The target is a four-helix bundle protein from a Gemmatimonadota bacterium. The site brings together three stretches of its chain: the N-terminus, a loop with its flanking helix ends, and one face of a helix near the C-terminus. The binder is an 89-residue minibinder that meets this surface with strands and loops. All structures and binding changes here are computed predictions, not measurements.

Target sequence: MAPYERFAAWKECHALAIRVYKVTVGFPKHELYGLTSQIRRAAFSAAVNIVEGSSRRGSTEFRRFLDIALGSLSEVGYILRFARELELLNPSEWKELNDRQQRARYLTWKLYESVSRHTKSFTALDRPRPPSTA

Starting binder: MSLVGKTITAEVKDKKGNLVTLKFLIVNVKEEKDGTLELIATALDEENLSKVAQETILEATLRIDGKVYQAFVFIDEDLQFARKVRQIQ

In silico complex, binder last:
């Protein structure tokens, strides 16, 4: 089992990406290089950035890639709203994908915040101490 | 790299000052220039996590693959971190 498979955030981003690919099969063909391409890329990017961040070394790199994943998830959320307003998603498809996107974002944000809190604490620990005077 | 996927057995003082044992799975390792390690881990057993102070730096003794280390740990419900990890046995 790869290390990133331990993260609920990755599991939800992966599931979201799979469902985005399957649901967008039903989008009009003229959207193939438009909304379909855009949302598929954004959803896949969120999962991939969690994978890449986890395989890079250390908290700084992990946080950077989690931040990129959060940006990709925001893009997915917007495109889903746009697609709903264009009536490209039926209510059931909208509800499923919106719920998945919100869960994936929440879980990814929790990882990002966990790394941020740890980083702040250890930065404070490393502060130089004043020289001792008798 | 070689430690990714291995288990940490950590001894940490709980909120009452008693030693408790925590178990983590290592998901990320970085070797620092000073020869210490940074570890990112996930919990294998959640029972004892709530007994230790959360989101603050604690001193710990770590056992990984038969070797003993001293470290500072930071415990959070989502991830567990160790810094200044240095082998002592």
């Amino acid at each position: 089992m790869a290390p990133y498979e331990r993260f609920a955030a990755w599991k939800e981003c992966h599931a979201l990406a799979i469902r985005v690919y399957k649901v967008t099969v039903g989008f009009p063909k003229h959207e193939l290089y438009g909304l379909t391409s855009q949302i598929r890329r954004a959803a896949f990017s969120a999962a991939v950035n969690i994978v890449e961040g986890s395989s890079r070394r250390g908290s700084t790199e992990f946080r950077r890639f989690l931040d990129i994943a959060l940006g990709s998830l925001s893009e997915v959320g917007y495109i889903l709203r746009f697609a709903r307003e264009l009536e490209l998603l039926n209510p059931s498809e909208w509800k499923e994908l919106n719920d998945r996107q919100q869960r994936a974002r929440y879980l990814t944000w929790k990882l990002y915040e966990s790394v941020s809190r740890h980083t702040k604490s250890f930065t404070a620990l490393d502060r130089p101490r004043p020289p001792s005077t008798a | 790299m070689s430690l990714v996927g291995k288990t940490i057995t950590a001894e940490v003082k709980d909120k009452k000052g008693n030693l408790v044992t925590l178990k983590f799975l290592i998901v990320n390792v970085k070797e620092e220039k000073d020869g210490t390690l940074e570890l990112i881990a996930t919990a294998l057993d959640e029972e004892n996590l709530s007994k230790v102070a959360q989101e603050t730096i604690l001193e710990a003794t770590l056992r990984i693959d038969g070797k003993v280390y001293q470290a500072f740990v930071f415990i959070d419900e989502d991830l567990q971190f160790a810094r200044k990890v240095r082998q002592i046995q």

At the outset, the binder's L25, V27 and T42 cover the target's P3, R6 and F7. Binder N28, K30, E38 and I40 hold the region from S54 to F62, while binder I57, F74 and F81 lie along the C-terminal helix. Each trial alters the working design, meaning the best one so far.

Trial 1 makes the replacement F74L, and its predicted binding falls far below the starting design's. On strand 5, the binder's phenylalanine rests against the target's R117, H118 and S121. Leucine touches S121 and F122 but lets go of R117 and H118, and binder F72 loses its contact with target F122. This stretch of helix seems to suit a broad ring better than a branched side chain.

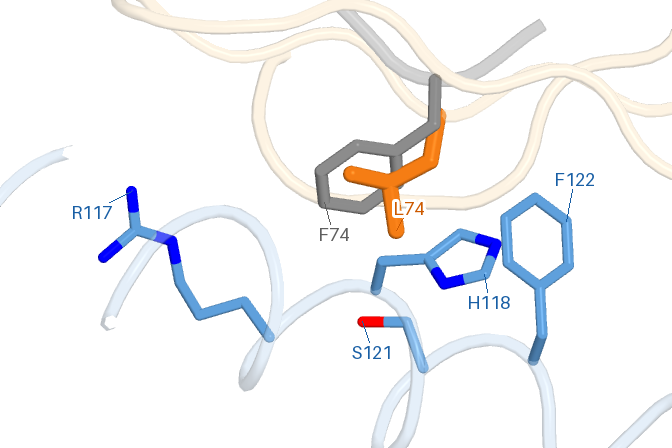
F74L beside target R117, H118, S121 and F122, with the old side chain in gray, the new one in orange and target residues in blue. The close-ups each come from a single predicted structure, whose polar contacts are dashed; only those that persist from model to model count as bonds in the text.

With T21I/F74Y/D76A in place in trial 2, the binder is expected to bind better. Tyrosine keeps the ring's contacts with target R117, H118 and S121 and, in this model, reaches F122. Alanine gives up the aspartate's hydrogen bond to target S114 and salt bridge to R117, while binder position 21 makes no steady contact either way. No single replacement can take the credit, and all three enter the working design.

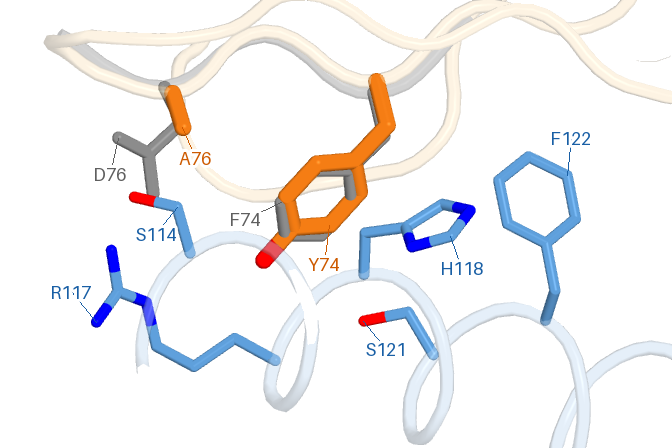
F74Y and D76A with target S114, R117, H118, S121 and F122.

Trial 3, N28Y/I57L/F81M, is one to drop, with far worse predicted binding. The variant has no reliable docked position, so only the old contacts can guide us. Binder N28 hydrogen-bonds to the target backbone at S54, R56 and G58, an arrangement tyrosine is unlikely to copy. Binder I57 and F81 both sit against the C-terminal helix, however, so any of the three could be responsible.

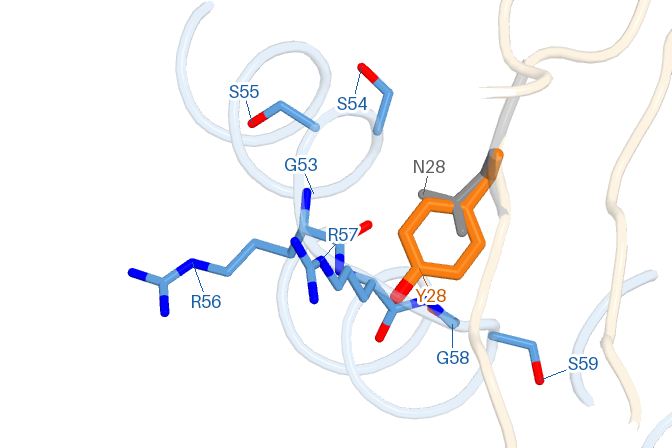
N28Y, overlaid on the earlier design's pose, with target G53 through S59.

In trial 4, A76E underperforms the working design by a wide margin in modelled binding. The loop alanine only grazes target S114 and R117, and with glutamate the binder cannot be placed with confidence. Charge alone is a poor explanation, since the starting design docks with aspartate here. The longer side chain may be hard to accommodate.

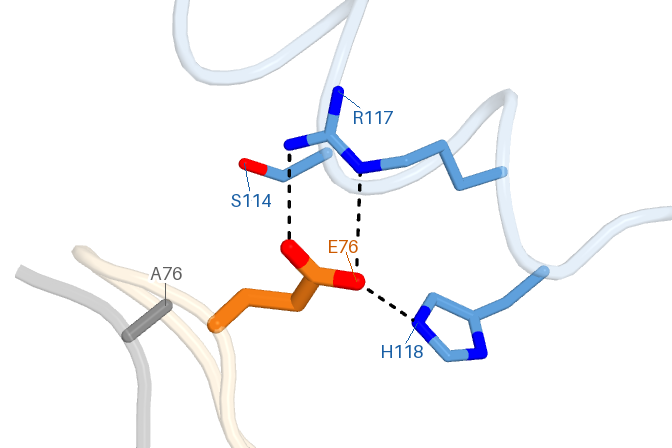
A76E near target S114, R117 and H118.

With L25Y in trial 5, the binder is predicted to bind better. On strand 2, tyrosine preserves leucine's contact with target R6 and adds a hydrogen bond to the backbone of M1. Binder V27 and T42 also settle against R6, which suggests a snugger fit around the target's N-terminus. Y25 joins the working design.

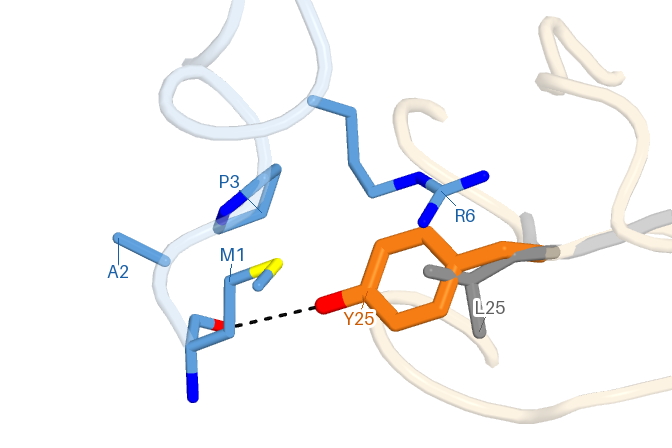
L25Y with target M1, A2, P3 and R6.

Trial 6 tries Y25R, which is dropped for far worse computed binding. Tyrosine's contacts with target M1 and R6 give way to a complex with no dependable arrangement. A likely reason is that arginine removes the ring and puts a positive charge next to the target's own R6.

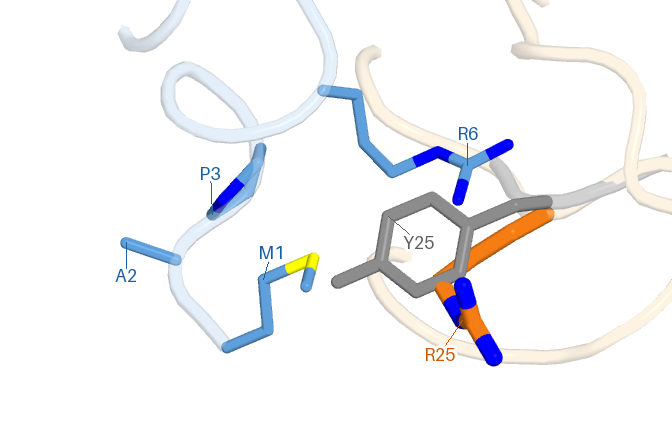
Y25R, overlaid on the earlier design's pose, with target M1, A2, P3 and R6.

The T42S variant in trial 7 trails the working design in predicted binding. Serine on strand 3 keeps threonine's hydrogen bond and packing with target R6, but it no longer touches F7, and binder V27 slips off R6. The two side chains differ by one methyl group, which appears to do useful work against the target's F7.

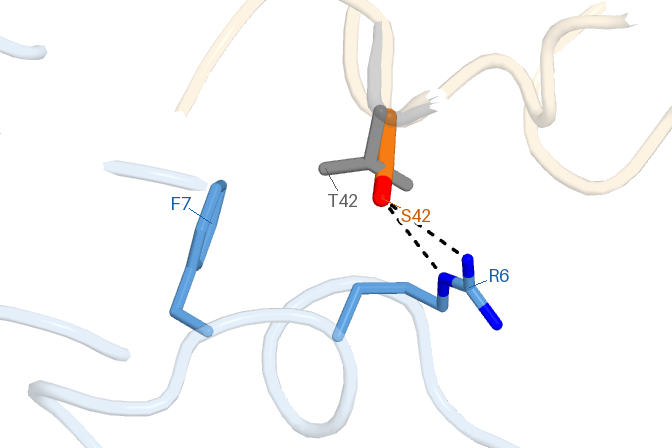
T42S beside target R6 and F7.

With V29I in trial 8, the binder is expected to bind about the same. Either side chain on strand 2 merely brushes target R57 and G58, so the extra carbon seems to have little to work with. The working design keeps valine.

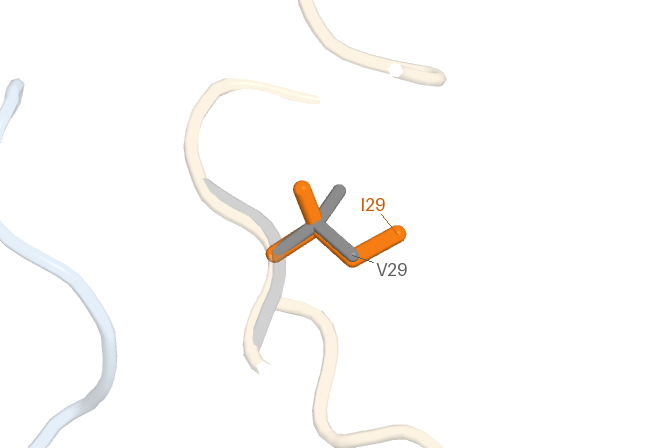
V29I, with no target residue near enough to be drawn.

Trial 9, I40V/E77Q/F81W, is set aside, as its predicted binding is far worse. Valine loses isoleucine's hold on target S59 and F62, and glutamine cannot keep the salt bridge to target K110. Tryptophan stays on target V115 and H118 but leaves S114, while binder D78 comes away from target L111. With losses at every replaced position, the blame cannot be pinned on one.

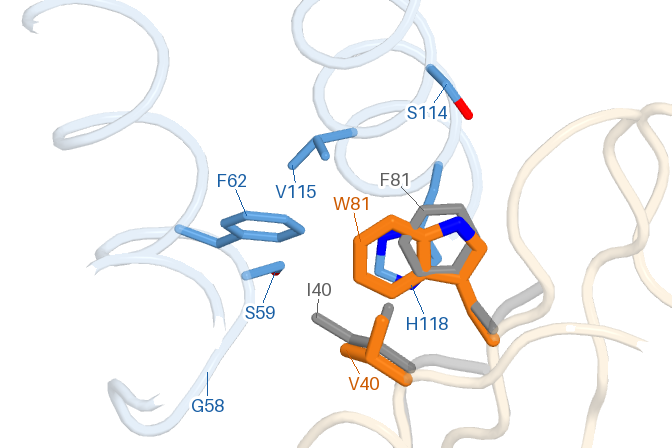
F81W and I40V with target S59, F62, S114, V115 and H118.

In trial 10, F81Y falls far short of the working design in computed binding. On strand 6, tyrosine retains the packing on target S114, V115 and H118 and adds hydrogen bonds to S114 and V115. Elsewhere, some polar contacts appear, but binder I40 leaves target F62, and hydrogen bonds to target R6 and L111 vanish. These trades do not clearly explain so large a loss. Perhaps making room for the hydroxyl shifts the whole binder.

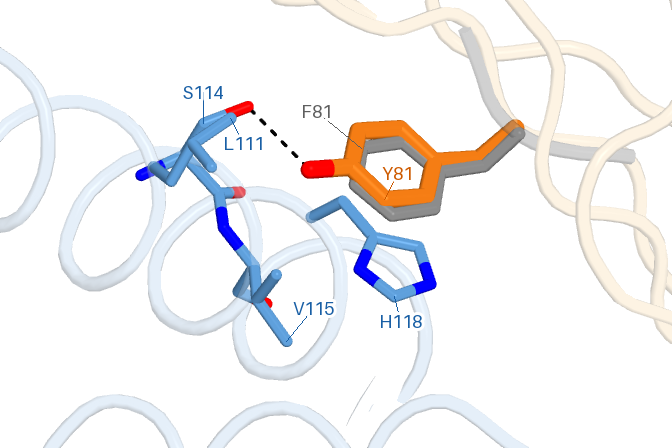
F81Y with target L111, S114, V115 and H118.

With K30P in trial 11, the binder is predicted to bind far worse. Lysine lies against target R57 and G58, whereas proline reaches only G58. Binder N28 and E38 also lose hydrogen bonds to the target backbone at G58 and S59. Proline lacks a backbone NH and fits poorly in strands, so it may distort the part of strand 2 that faces this loop.

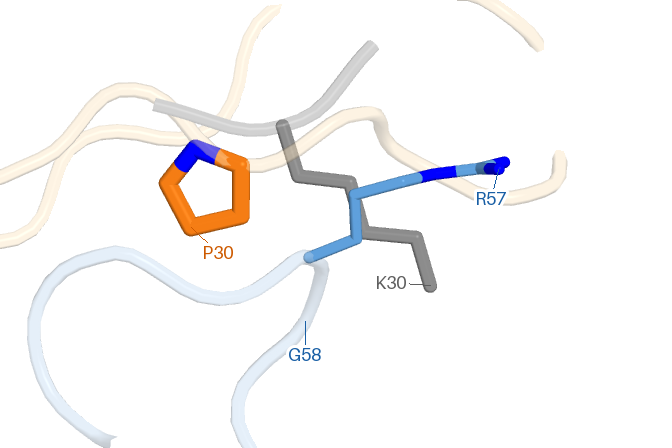
K30P beside target R57 and G58.

Trial 12, E77D, brings no real gain or loss in predicted binding. Both acids form a salt bridge with target K110, and the binder's loop and the flexible lysine can presumably absorb the difference in length. E77 stays.

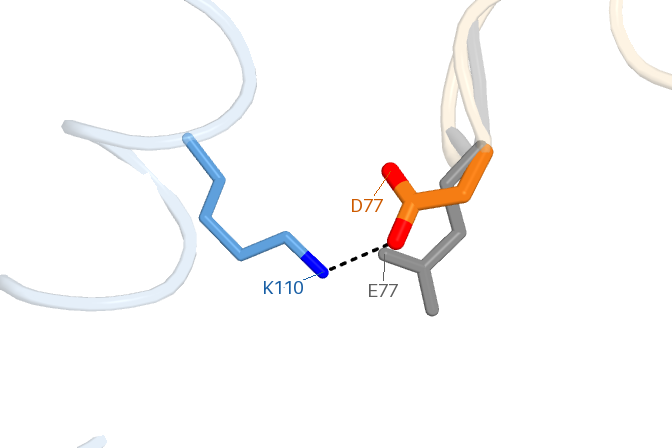
E77D with target K110.

The I57W/Y74Q/K84Y variant in trial 13 lags far behind the working design in modelled binding. Isoleucine nestles among target S121, F122 and L125, but tryptophan only skims S121. Glutamine retains just a glancing contact with target H118, and the new Y84 trades a salt bridge to target D126 for contact with P128. Together they strip away much of the packing on the helix, which probably accounts for the result.

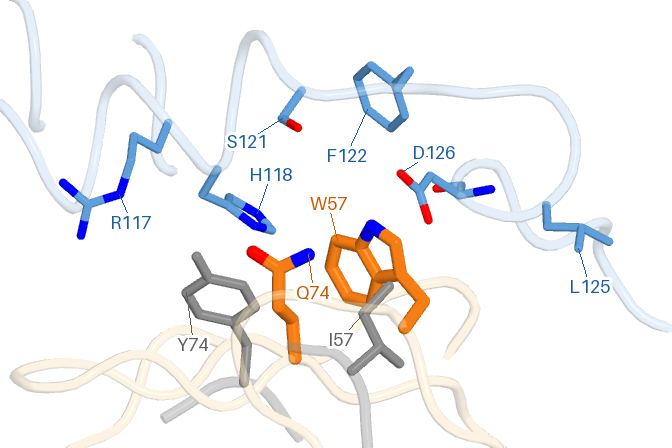
I57W and Y74Q with target R117, H118, S121, F122, L125 and D126.

With Y25S/K30E/I40H in trial 14, binding is expected to be far weaker. No trustworthy pose emerges. Serine removes the ring beside target R6, glutamate reverses the charge beside target R57, and histidine puts a polar ring where isoleucine meets target S59 and F62. Their separate effects are unknown.

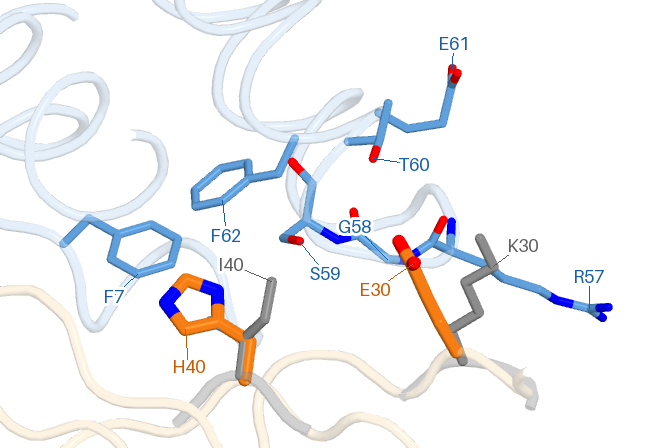
I40H and K30E, overlaid on the earlier design's pose, with target F7 and R57 through F62.

Trial 15, Y25F/T42P/E55D, is discarded for far worse predicted binding. Phenylalanine still touches target R6 but lacks the hydrogen bond to M1. Proline loses threonine's hydrogen bond to target R6 and its contact with F7, and may strain strand 3. Aspartate keeps the salt bridge to target R117 without glutamate's packing. Any of these could contribute.

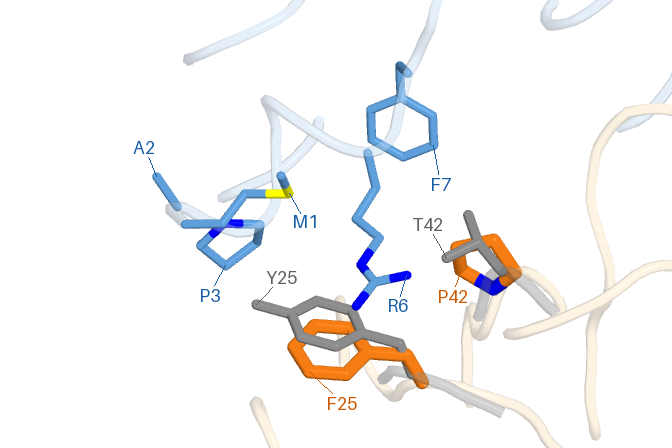
Y25F and T42P with target M1, A2, P3, R6 and F7.

In trial 16, L44E roughly matches the working design in computed binding. The loop leucine hardly reaches target R6, while glutamate forms a salt bridge with it. Binder T42 stops packing against that arginine, though, so the changes may cancel, or the bridge may be worth little in water. L44 is retained.

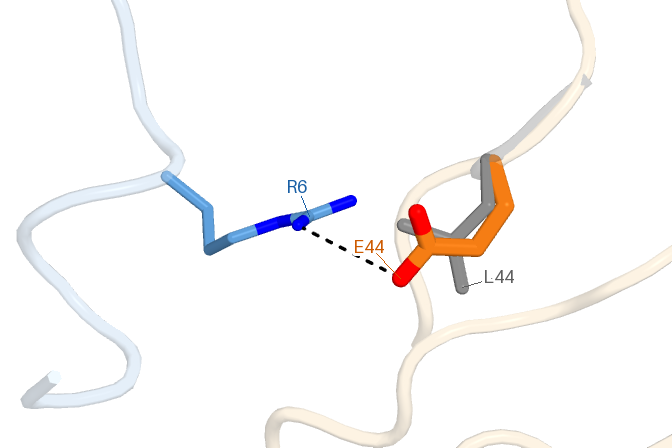
L44E beside target R6.

With Y25L/V29F/E55D in trial 17, the binder is predicted to bind far worse. Leucine touches target P3 instead of M1 and R6, and binder V27 and T42 lose their packing on R6. F29 stays at the fringe of the interface, and D55 again keeps only its salt bridge to target R117. Undoing the gain from trial 5 probably contributes, though the other replacements may add to the loss.

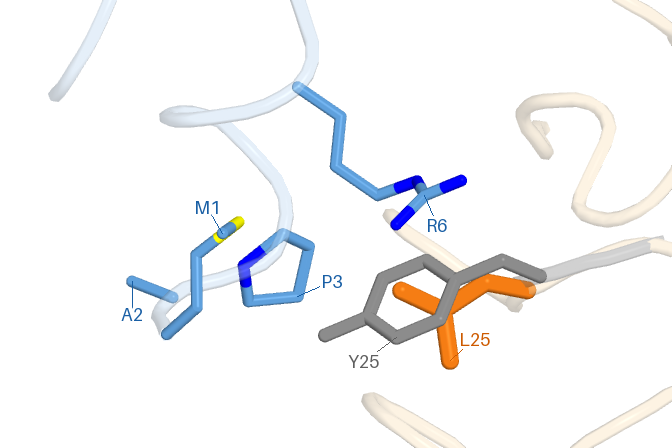
Y25L with target M1, A2, P3 and R6.

Trial 18, E38M, is dropped, with far worse modelled binding. From strand 3, glutamate hydrogen-bonds to both the backbone and side chain of target S59. Methionine has similar reach but no carboxylate, and the variant finds no convincing position on the target. That suggests these bonds help anchor the binder.

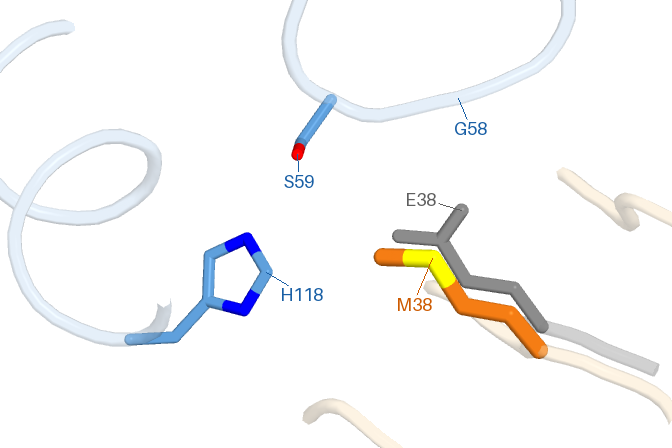
E38M with target G58, S59 and H118.

The I57V/D78S/R83H variant in trial 19 falls far below the working design in predicted binding. Before the change, binder I57 touches target S121, F122 and L125, binder D78 hydrogen-bonds to L111 and S114, and binder R83 engages H118 and F122. The variant docks differently, with V57 on target W109, S78 bonded to target D99 and Q102, and H83 bonded to target Y106. These contacts belong to a displaced binder and apparently do not make up for the original ones.

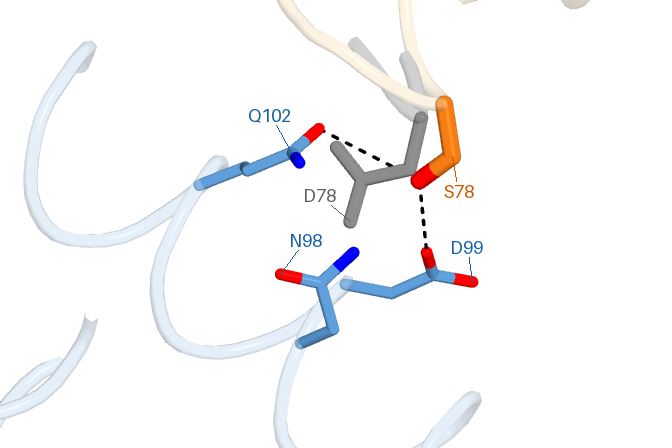
D78S with target N98, D99 and Q102, the earlier binder overlaid on the variant's pose.

The best design overall is the one from trial 5, carrying T21I/L25Y/F74Y/D76A. It is predicted to bind far better than the starting design, and its interface is modelled with confidence.

Final binder: MSLVGKTITAEVKDKKGNLVILKFYIVNVKEEKDGTLELIATALDEENLSKVAQETILEATLRIDGKVYQAFVYIAEDLQFARKVRQIQ

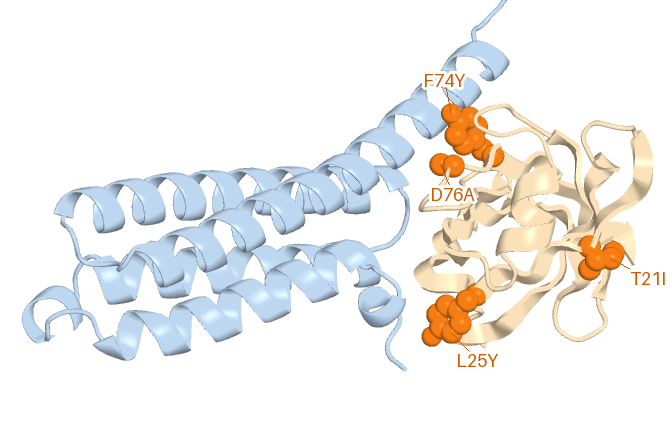
The whole final complex, with the target in pale blue, the binder in pale orange and side chains that differ from the start as orange spheres.

At the target's N-terminus, the predictions favor tyrosine at binder position 25, which both covers R6 and bonds to the M1 backbone, and threonine at 42, which bonds to R6 while touching F7. Around the target's loop, they favor glutamate at binder position 38 for hydrogen bonding to S59, and lysine over proline at 30. Binder N28 and I40 supply backbone hydrogen bonds and nonpolar packing there, though neither is tested alone.

Along the target's C-terminal helix, the predictions favor an aromatic ring at binder position 74, phenylalanine at 81 and alanine over glutamate at 76. Either acid serves at 77, opposite target K110. Binder I57, D78 and R83 also look worth keeping, on the weaker evidence of combined replacements. The changes to avoid are prolines in the contacting strands, a positive charge at binder position 25, and trimming side chains that already pack well. New polar contacts deserve caution too, since those at binder positions 44 and 81 displace existing packing and bring no predicted gain.